Target, a DUF6894 family protein from Sphingomonas: MERPPADVFFDAMPRFYIHLENGEGVLEDEVGRDCADEQAARKEAVCAGADIIADELKGGFSSVTVTLVIEDQDHVRLMQVPMTASIT

Starting binder, a nanobody: QVQLVETGGGLVQTGGSLRLSCKASGRTAGIYAMGWFRQAPGKERDFVAKIIIYLGSKTYADSVKGRFTISRDNASNMVYLLMNNLKPEDTAVYYCAAGGFSDGNGRSVEAYPYWGQGTQVTVSS

Folding the sequences together gives this model.
Amino acid sequence: MERPPADVFFDAMPRFYIHLENGEGVLEDEVGRDCADEQAARKEAVCAGADIIADELKGGFSSVTVTLVIEDQDHVRLMQVPMTASIT
Amino acid sequence: QVQLVETGGGLVQTGGSLRLSCKASGRTAGIYAMGWFRQAPGKERDFVAKIIIYLGSKTYADSVKGRFTISRDNASNMVYLLMNNLKPEDTAVYYCAAGGFSDGNGRSVEAYPYWGQGTQVTVSS
Repeated sequence: MERPPADVFFDAMPRFYIHLENGEGVLEDEVGRDCADEQAARKEAVCAGADIIADELKGGFSSVTVTLVIEDQDHVRLMQVPMTASIT
Repeated sequence: QVQLVETGGGLVQTGGSLRLSCKASGRTAGIYAMGWFRQAPGKERDFVAKIIIYLGSKTYADSVKGRFTISRDNASNMVYLLMNNLKPEDTAVYYCAAGGFSDGNGRSVEAYPYWGQGTQVTVSS
């Protein structure tokens, strides 16, 4: 008798919220995204921050600071990822 | 510094579809969200949908969820609003908006310093 792996969990991947913050305010992520784990969520946040920095430096800013704030599905803050770049 | 121009409005019958477009031009660095608002005669400008550019998150007003889809084409700096199953209550001037950081309510007009001139959508019975 052969069963499919009935308890292979089709995990609803955990949901994370990634907000953007700077000294002027916050841009809230109201929807979130599913990531495999906190490290995957951090990687997405870092990629977004890198894109922001690249666009702003190319756009003529000489200093860029943005913080990515990651929350879990219960909106508990897990980490902050401050990202900054400058041209001297 | 940013200019936003909406197109695609018009007259359509109930149950019909329209696709609105918004072209962003000028200095777009520092813009992290784009969205759509609408204003019916005698009413305030109401949130419809937004997209967070760098993260791709899409948010919809409850009244349009399942019927409207916001999307973005990075290559052309275009944001779209696909409106399906239109109803007479969707009749309004639709505005494209672009913004950055706020004190926490990204659905309010105050979160968006840049606006288009609007495009009329009229849904007939």

The site spans the target's strand residues Ile18, Leu20 to Asn22 and Gly25 to Leu27, an acidic loop from Glu28 to Arg33, and a helical face from Ala48 to Gly59, with Phe61 just beyond. Nanobody numbering is sequential. Mutations are always in the binder, and the partners named are the target's. All structures and binding outcomes here come from computation, and none has been measured.

In the binder's CDR2, Ser57 hydrogen-bonds to Asp29 and Arg33, and Thr59 rests against Glu30. What does S57Y/T59Y do to binding? It is predicted to weaken it sharply. The tyrosines find hydrogen bonds of their own, but the one to Arg33 disappears, as do binder Lys50's salt bridge to Glu30 and Ser102's backbone bond to Val26. The added bulk probably pushes neighboring contacts apart.

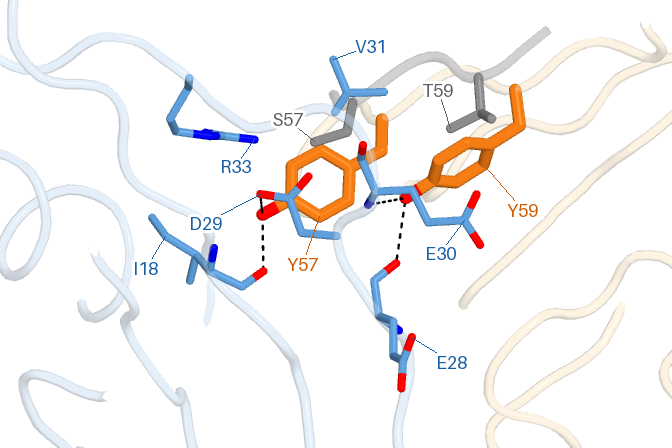
S57Y/T59Y beside target Asp29, Glu30 and Arg33, with old side chains gray, new ones orange and target residues blue. These views use one predicted model apiece and draw its polar contacts as dashes; the text goes by what most predictions agree on, which may be fewer bonds.

Phe101 in CDR3 lies across the target's Leu20 to Asn22 and Gly25 to Leu27. Say we engineer F101L into the binder: gain, loss, or no real change? A predicted gain. Leucine keeps these partners except Val26, while binder Ala29 reaches Glu56 and Arg27 loses its bond to Gly59. A smaller hydrophobic group may settle more easily against the strands. This design becomes the parent sequence.

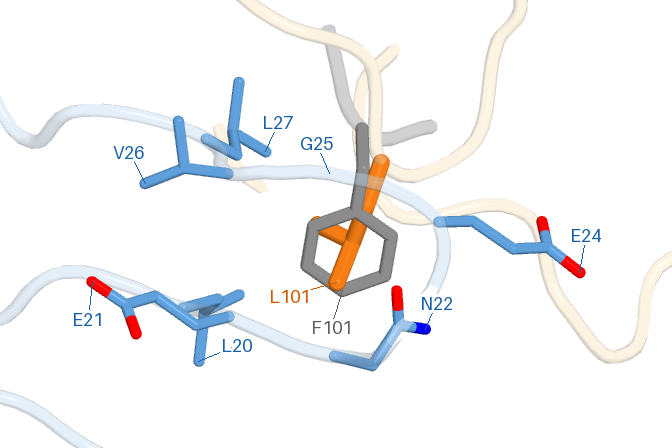
F101L with target Leu20, Asn22 and Leu27.

Binder Leu55 sits among Ile18, Leu20, Arg33 and Ala48. Ser102 grazes Glu24 to Val26, Asn105 contacts Glu30, and Arg107 forms a salt bridge with it. Verdict on L55F/S102T/N105Y/R107Y? Strongly detrimental, as modelled. Phe55 keeps leucine's partners, but Tyr105 moves to Glu28, Tyr107 offers Glu30 a hydrogen bond without a charge, and Ser57 releases Asp29. Lost charge pairing is plausible, though no mutation is isolated.

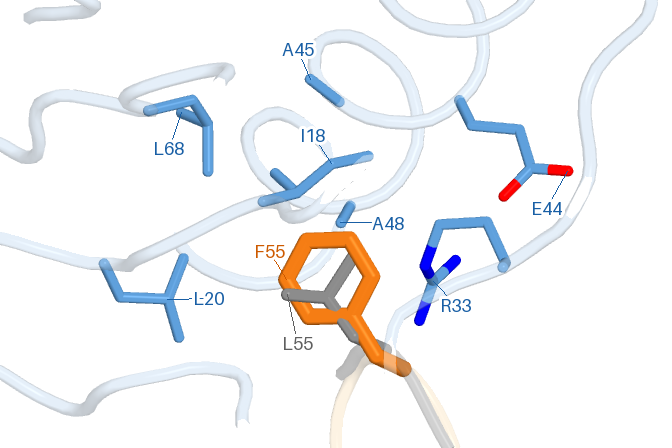
L55F with target Ile18, Leu20, Arg33 and Ala48.

Gly104 in CDR3 only brushes Val26 to Glu28. With G104E, would the binder hold the target more firmly? No, about as firmly as before in the prediction. The glutamate finds no lasting partner and presumably faces solvent. The parent sequence stands.

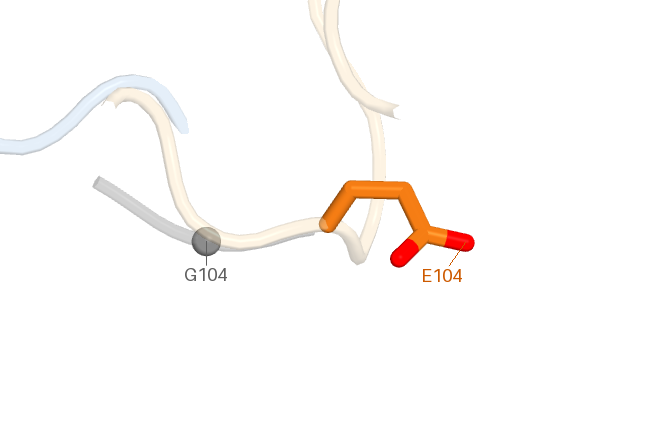
G104E, with the old binder laid onto the new pose and no target residue near enough to draw.

Tyr32 in CDR1 touches the target's Leu20 and Ile52 and hydrogen-bonds to Glu56. How does Y32Q affect binding? Predicted binding weakens. Glutamine preserves the hydrogen bond and the Ile52 contact but misses Leu20, while binder Ala29 leaves Glu56 and Leu55 leaves Arg33. Nonpolar contact seems to matter more here than the hydrogen bond.

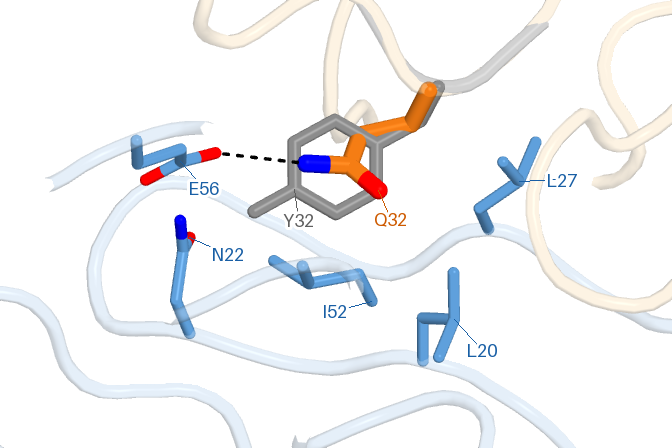
Y32Q with target Leu20, Ile52 and Glu56.

Tyr54 in CDR2 lies along the target helix at Asp51, Ile52 and Asp55, hydrogen-bonding to Asp55. Suppose we introduce Y54K: gain, loss, or neither? No real change is predicted. Lysine stretches along the helix and forms a salt bridge with Asp55, apparently a fair substitute. CDR1 gains hydrogen bonds, but Tyr32 loses Glu56, Ser57 loses Asp29 and Leu101 loses Leu20. The mutation is not kept.

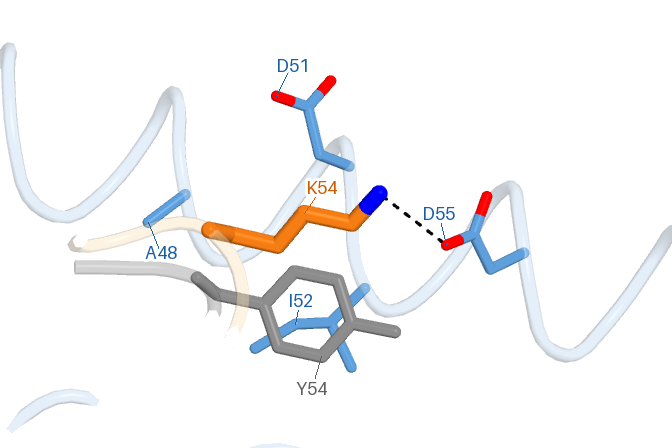
Y54K with target Ala48, Asp51, Ile52 and Asp55.

Binder Tyr32 and Tyr54 bond to the helix at Glu56 and Asp55, Lys58 skims Val31, and Gly104 skims Val26 to Glu28. What is the verdict on Y32R/Y54S/K58A/G104E? The model finds it highly detrimental. Arg32 pairs with Asp55 but gives up Leu20 and Glu56, and Ser54 no longer reaches Asp51 or Asp55. Since G104E alone is neutral and position 58 remains peripheral, replacing the tyrosines is the likelier cause.

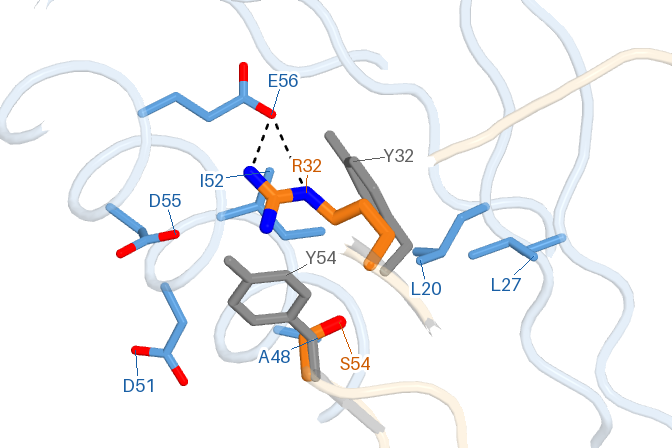
Y32R/Y54S with target Leu20, Ile52, Asp55 and Glu56.

Binder Tyr54 covers Asp51, Ile52 and Asp55, while Asp103 lightly touches Gly25 and Val26. Would Y54A/D103Y give a firmer hold? No, the computed hold is less firm. Tyr103 meets Gly25 and new hydrogen bonds appear elsewhere, but Ala54 touches only Ala48 and the target's Ile52. Leaving the helix aspartates unattended may be the cost, though the mutations are not separated.

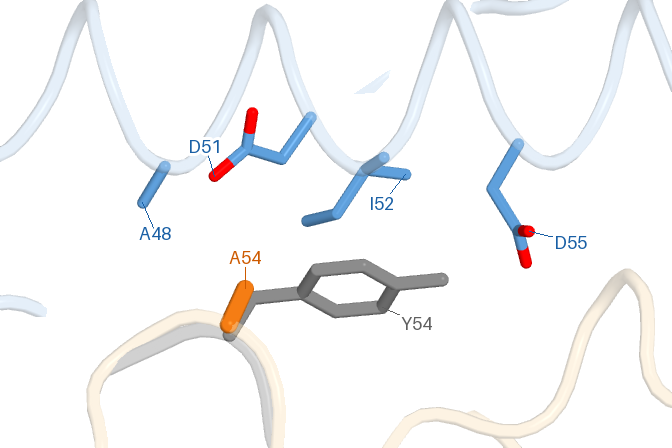
Y54A with target Ala48, Asp51, Ile52 and Asp55.

Binder Ala33 contacts Leu27, Leu101 spans the strands from Leu20 to Leu27, and Ile53 and Pro113 have no steady partner. What does A33V/I53L/L101V/P113D do to binding? It strengthens predicted binding. Val33 keeps Leu27, Val101 contacts Asn22, Gly25 and Val26, Leu53 grazes Leu20, and Asp113 stays clear. Binder Asp103 now hydrogen-bonds to Val26's backbone, and Gly104 pairs backbone to backbone with Val26 and Glu28. CDR3 may fit the strand edge more closely, but credit belongs to the set, which becomes the parent sequence.

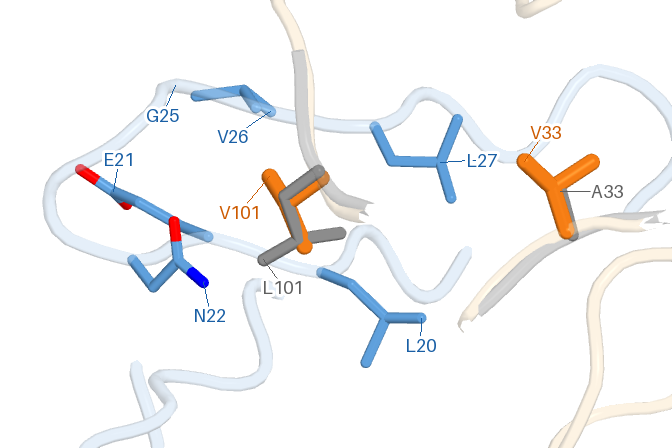
L101V/A33V with target Asn22, Gly25, Val26 and Leu27.

Binder Leu55 now nestles against Ile18, Leu20 and Ala48. Say we put in L55P: gain, loss, or no real change? A large predicted loss. Proline retains only Ala48, and neighboring Ser57 loses its bond to Asp29. The short, rigid ring probably underfills this hydrophobic patch and may distort CDR2.

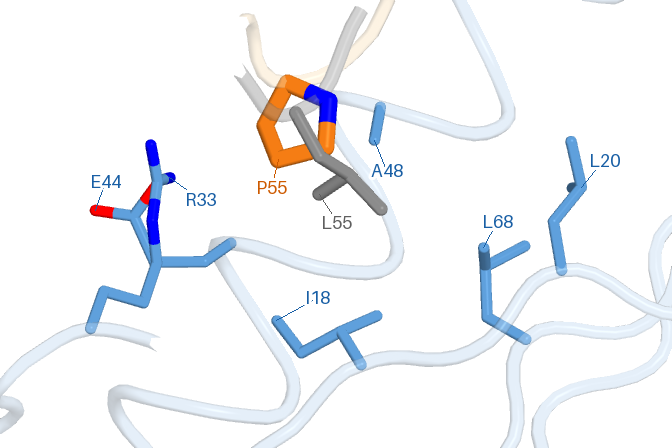
L55P with target Ile18, Leu20 and Ala48.

In the parent sequence, Leu55 fills that same patch and Asn105 leans on Glu30. Verdict on L55G/N105Y? Severely detrimental in the prediction. The model cannot place the binder reliably, so no new contacts can be read. Emptying the patch would fit the proline result, but Tyr105 may contribute.

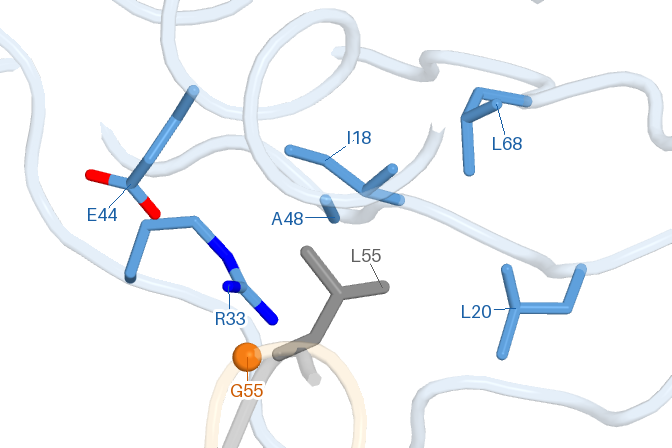
L55G laid onto the earlier design's pose, with target Ile18, Leu20 and Ala48.

Binder Ser57 bonds to Asp29 and Arg33, Thr59 bonds to Glu30, Asn105 touches Glu30, and Gly106 skims Leu27. Would S57T/T59D/N105Y/G106K tighten the grip? No, it is expected to loosen. Thr57 keeps Arg33 but not Asp29, Asp59 brings negative charge close to Glu30, and Tyr105 has no stable contact. Lys106 reaches Leu27, yet Gly104's backbone bonds vanish. Both repulsion and lost strand pairing could contribute.

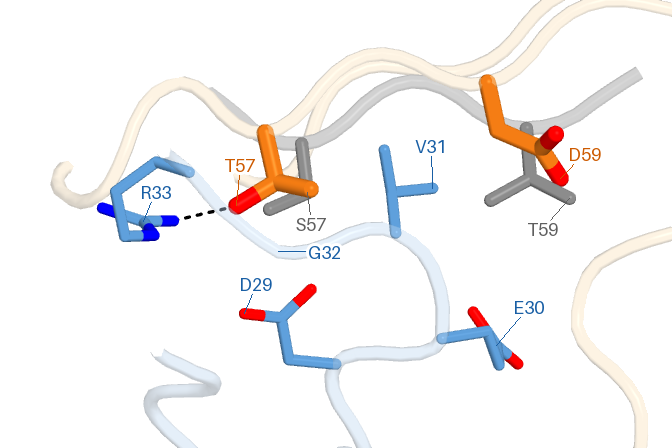
S57T/T59D with target Asp29, Glu30, Val31 and Arg33.

Binder Tyr32 contacts the target's Leu20, Ile52 and Glu56, hydrogen-bonding to Glu56, and Leu55 contacts Ile18, Leu20 and Ala48. What happens to binding with Y32I/L55I? It is predicted to strengthen. Ile32 keeps only the target's Ile52, while Ile55 touches Ile18 and Asp29 and bonds through its backbone to Arg33. Binder Val101 takes over Leu20, and Ser102 pairs with Leu27's backbone. The isoleucines may let the loops seat better, though neither is tested alone. Both join the parent sequence.

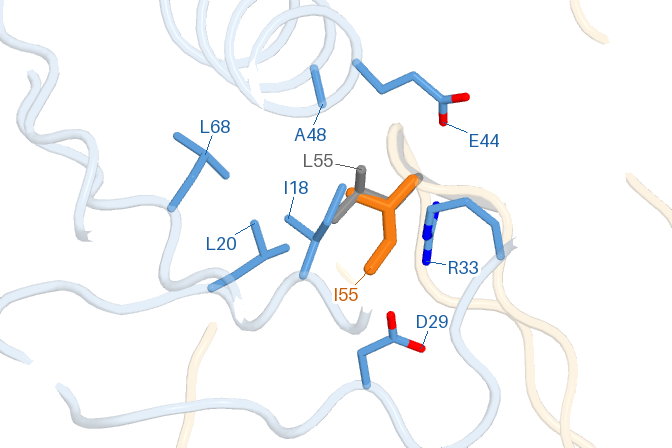
L55I with target Ile18, Asp29 and Arg33.

Gly30 in CDR1 is only just within reach of Glu56 and Phe61. If we engineer in G30H, is it a gain, a loss, or neither? Neither, by the prediction. Histidine rests against Phe61, but contact at this rim seems to add little. The parent sequence keeps glycine.

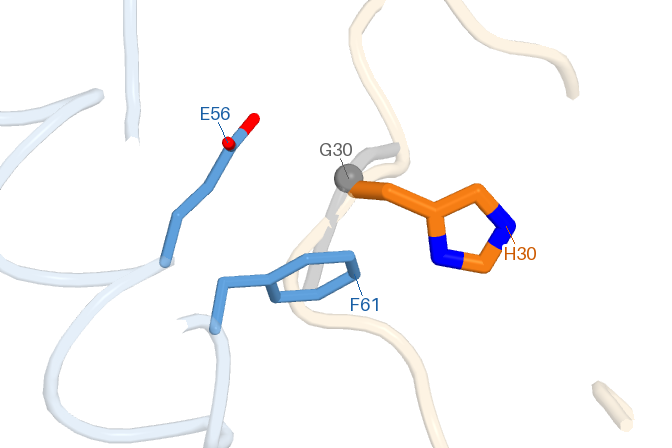
G30H with target Glu56 and Phe61.

Ser102 in CDR3 shares a backbone hydrogen bond with Leu27. And the verdict on S102D? Detrimental, as computed. That bond is gone, and aspartate merely brushes Glu24 to Leu27. Its charge, close to Glu24, may ease the loop away from the strand.

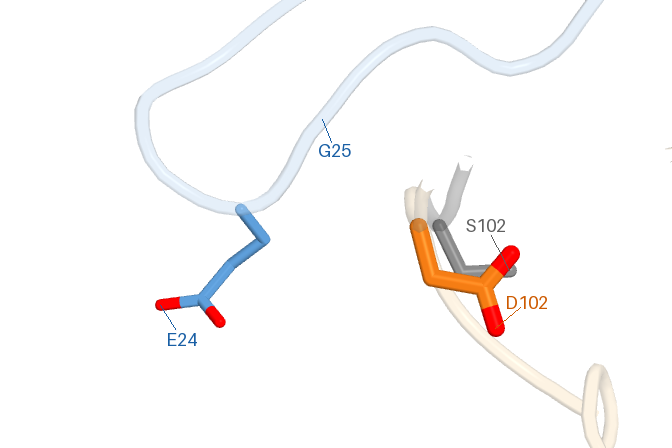
S102D with target Glu24 and Gly25.

Binder Ser57 still links Asp29 and Arg33 by hydrogen bonds. Would the binder hold on more firmly with S57M? No, far less firmly in the model. Methionine lies against Asp29 and Val31 but makes neither bond, while Ile55 loses Ile18 and Ser102 loses Leu27. Together with the tyrosine and threonine designs, this suggests a tight spot suited to a small hydroxyl side chain.

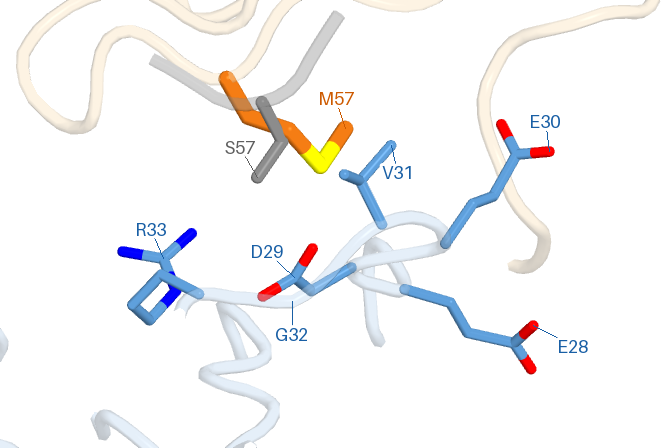
S57M with target Asp29, Val31 and Arg33.

Binder Ser102 and Asp103 hydrogen-bond to the backbones of Leu27 and Val26. What does S102D/D103G do to binding? Predicted binding falls steeply. Both bonds break and the binder shifts, leaving these residues loosely near Asn22 and undoing Lys50's salt bridge to Glu30. The drop exceeds that of S102D alone, suggesting that Asp103 helps anchor the loop.

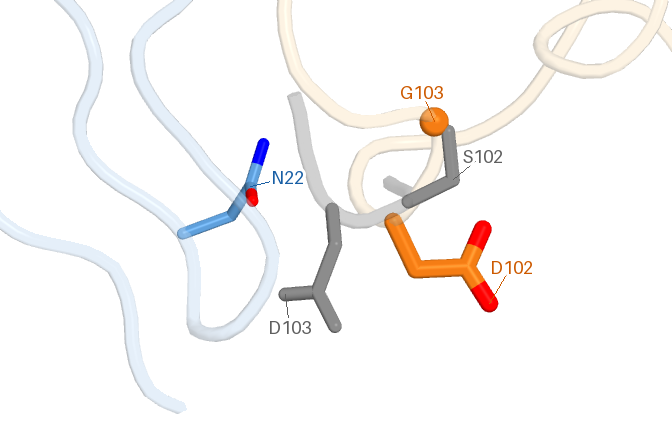
S102D/D103G near target Asn22, with the old binder laid onto the new pose.

Binder Tyr54 runs along the helix from Ala48 to Asp55, bonding to Asp55, and Gly106 grazes Leu27. Say we make Y54R/G106A: gain, loss, or no real change? A heavy predicted loss, with no dependable model of the complex and so no contacts to explain it. Lysine is tolerated at 54 in an earlier parent sequence, so positive charge alone is an unlikely cause. Arginine's shape or lost flexibility at 106 could be responsible.

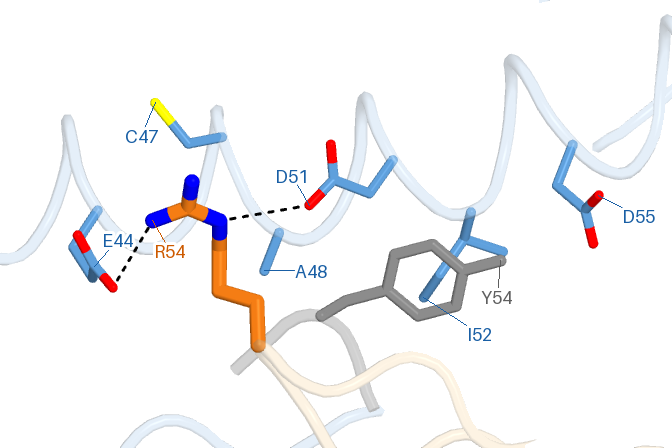
Y54R with target Asp51, Ile52 and Asp55.

The best design carries Y32I/A33V/I53L/L55I/L101V/P113D. It has a confidently modelled interface and is predicted to bind far better than the starting nanobody.

Its sequence: QVQLVETGGGLVQTGGSLRLSCKASGRTAGIIVMGWFRQAPGKERDFVAKIILYIGSKTYADSVKGRFTISRDNASNMVYLLMNNLKPEDTAVYYCAAGGVSDGNGRSVEAYDYWGQGTQVTVSS

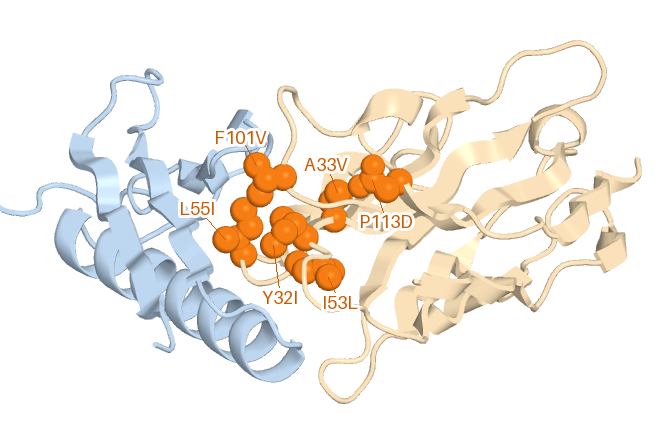
The final complex, with target pale blue, binder pale orange and side chains that differ from the start as orange spheres.

Against this target, the predictions favor medium-sized aliphatic side chains at binder positions 32, 33, 55 and 101, covering the target's Ile52, Leu27, Ile18 and Leu20. Position 54 does best with a side chain that lies along the helix and bonds to Asp55, as tyrosine and lysine do. They also favor Ser57 between Asp29 and Arg33, Lys50, Thr59, Asn105 and Arg107 around Glu30, and Ser102, Asp103 and Gly104 hydrogen-bonded to the backbone of Val26 to Glu28.

They disfavor bulk at 57, proline at 55, glutamine at 32 and aspartate at 102. Less certainly, since these come only in combinations, they disfavor glycine at 55 or 103, short side chains at 54, and negative charge or lost positive charge beside Glu30. Adding histidine at 30 or glutamate at 104 brings no predicted benefit.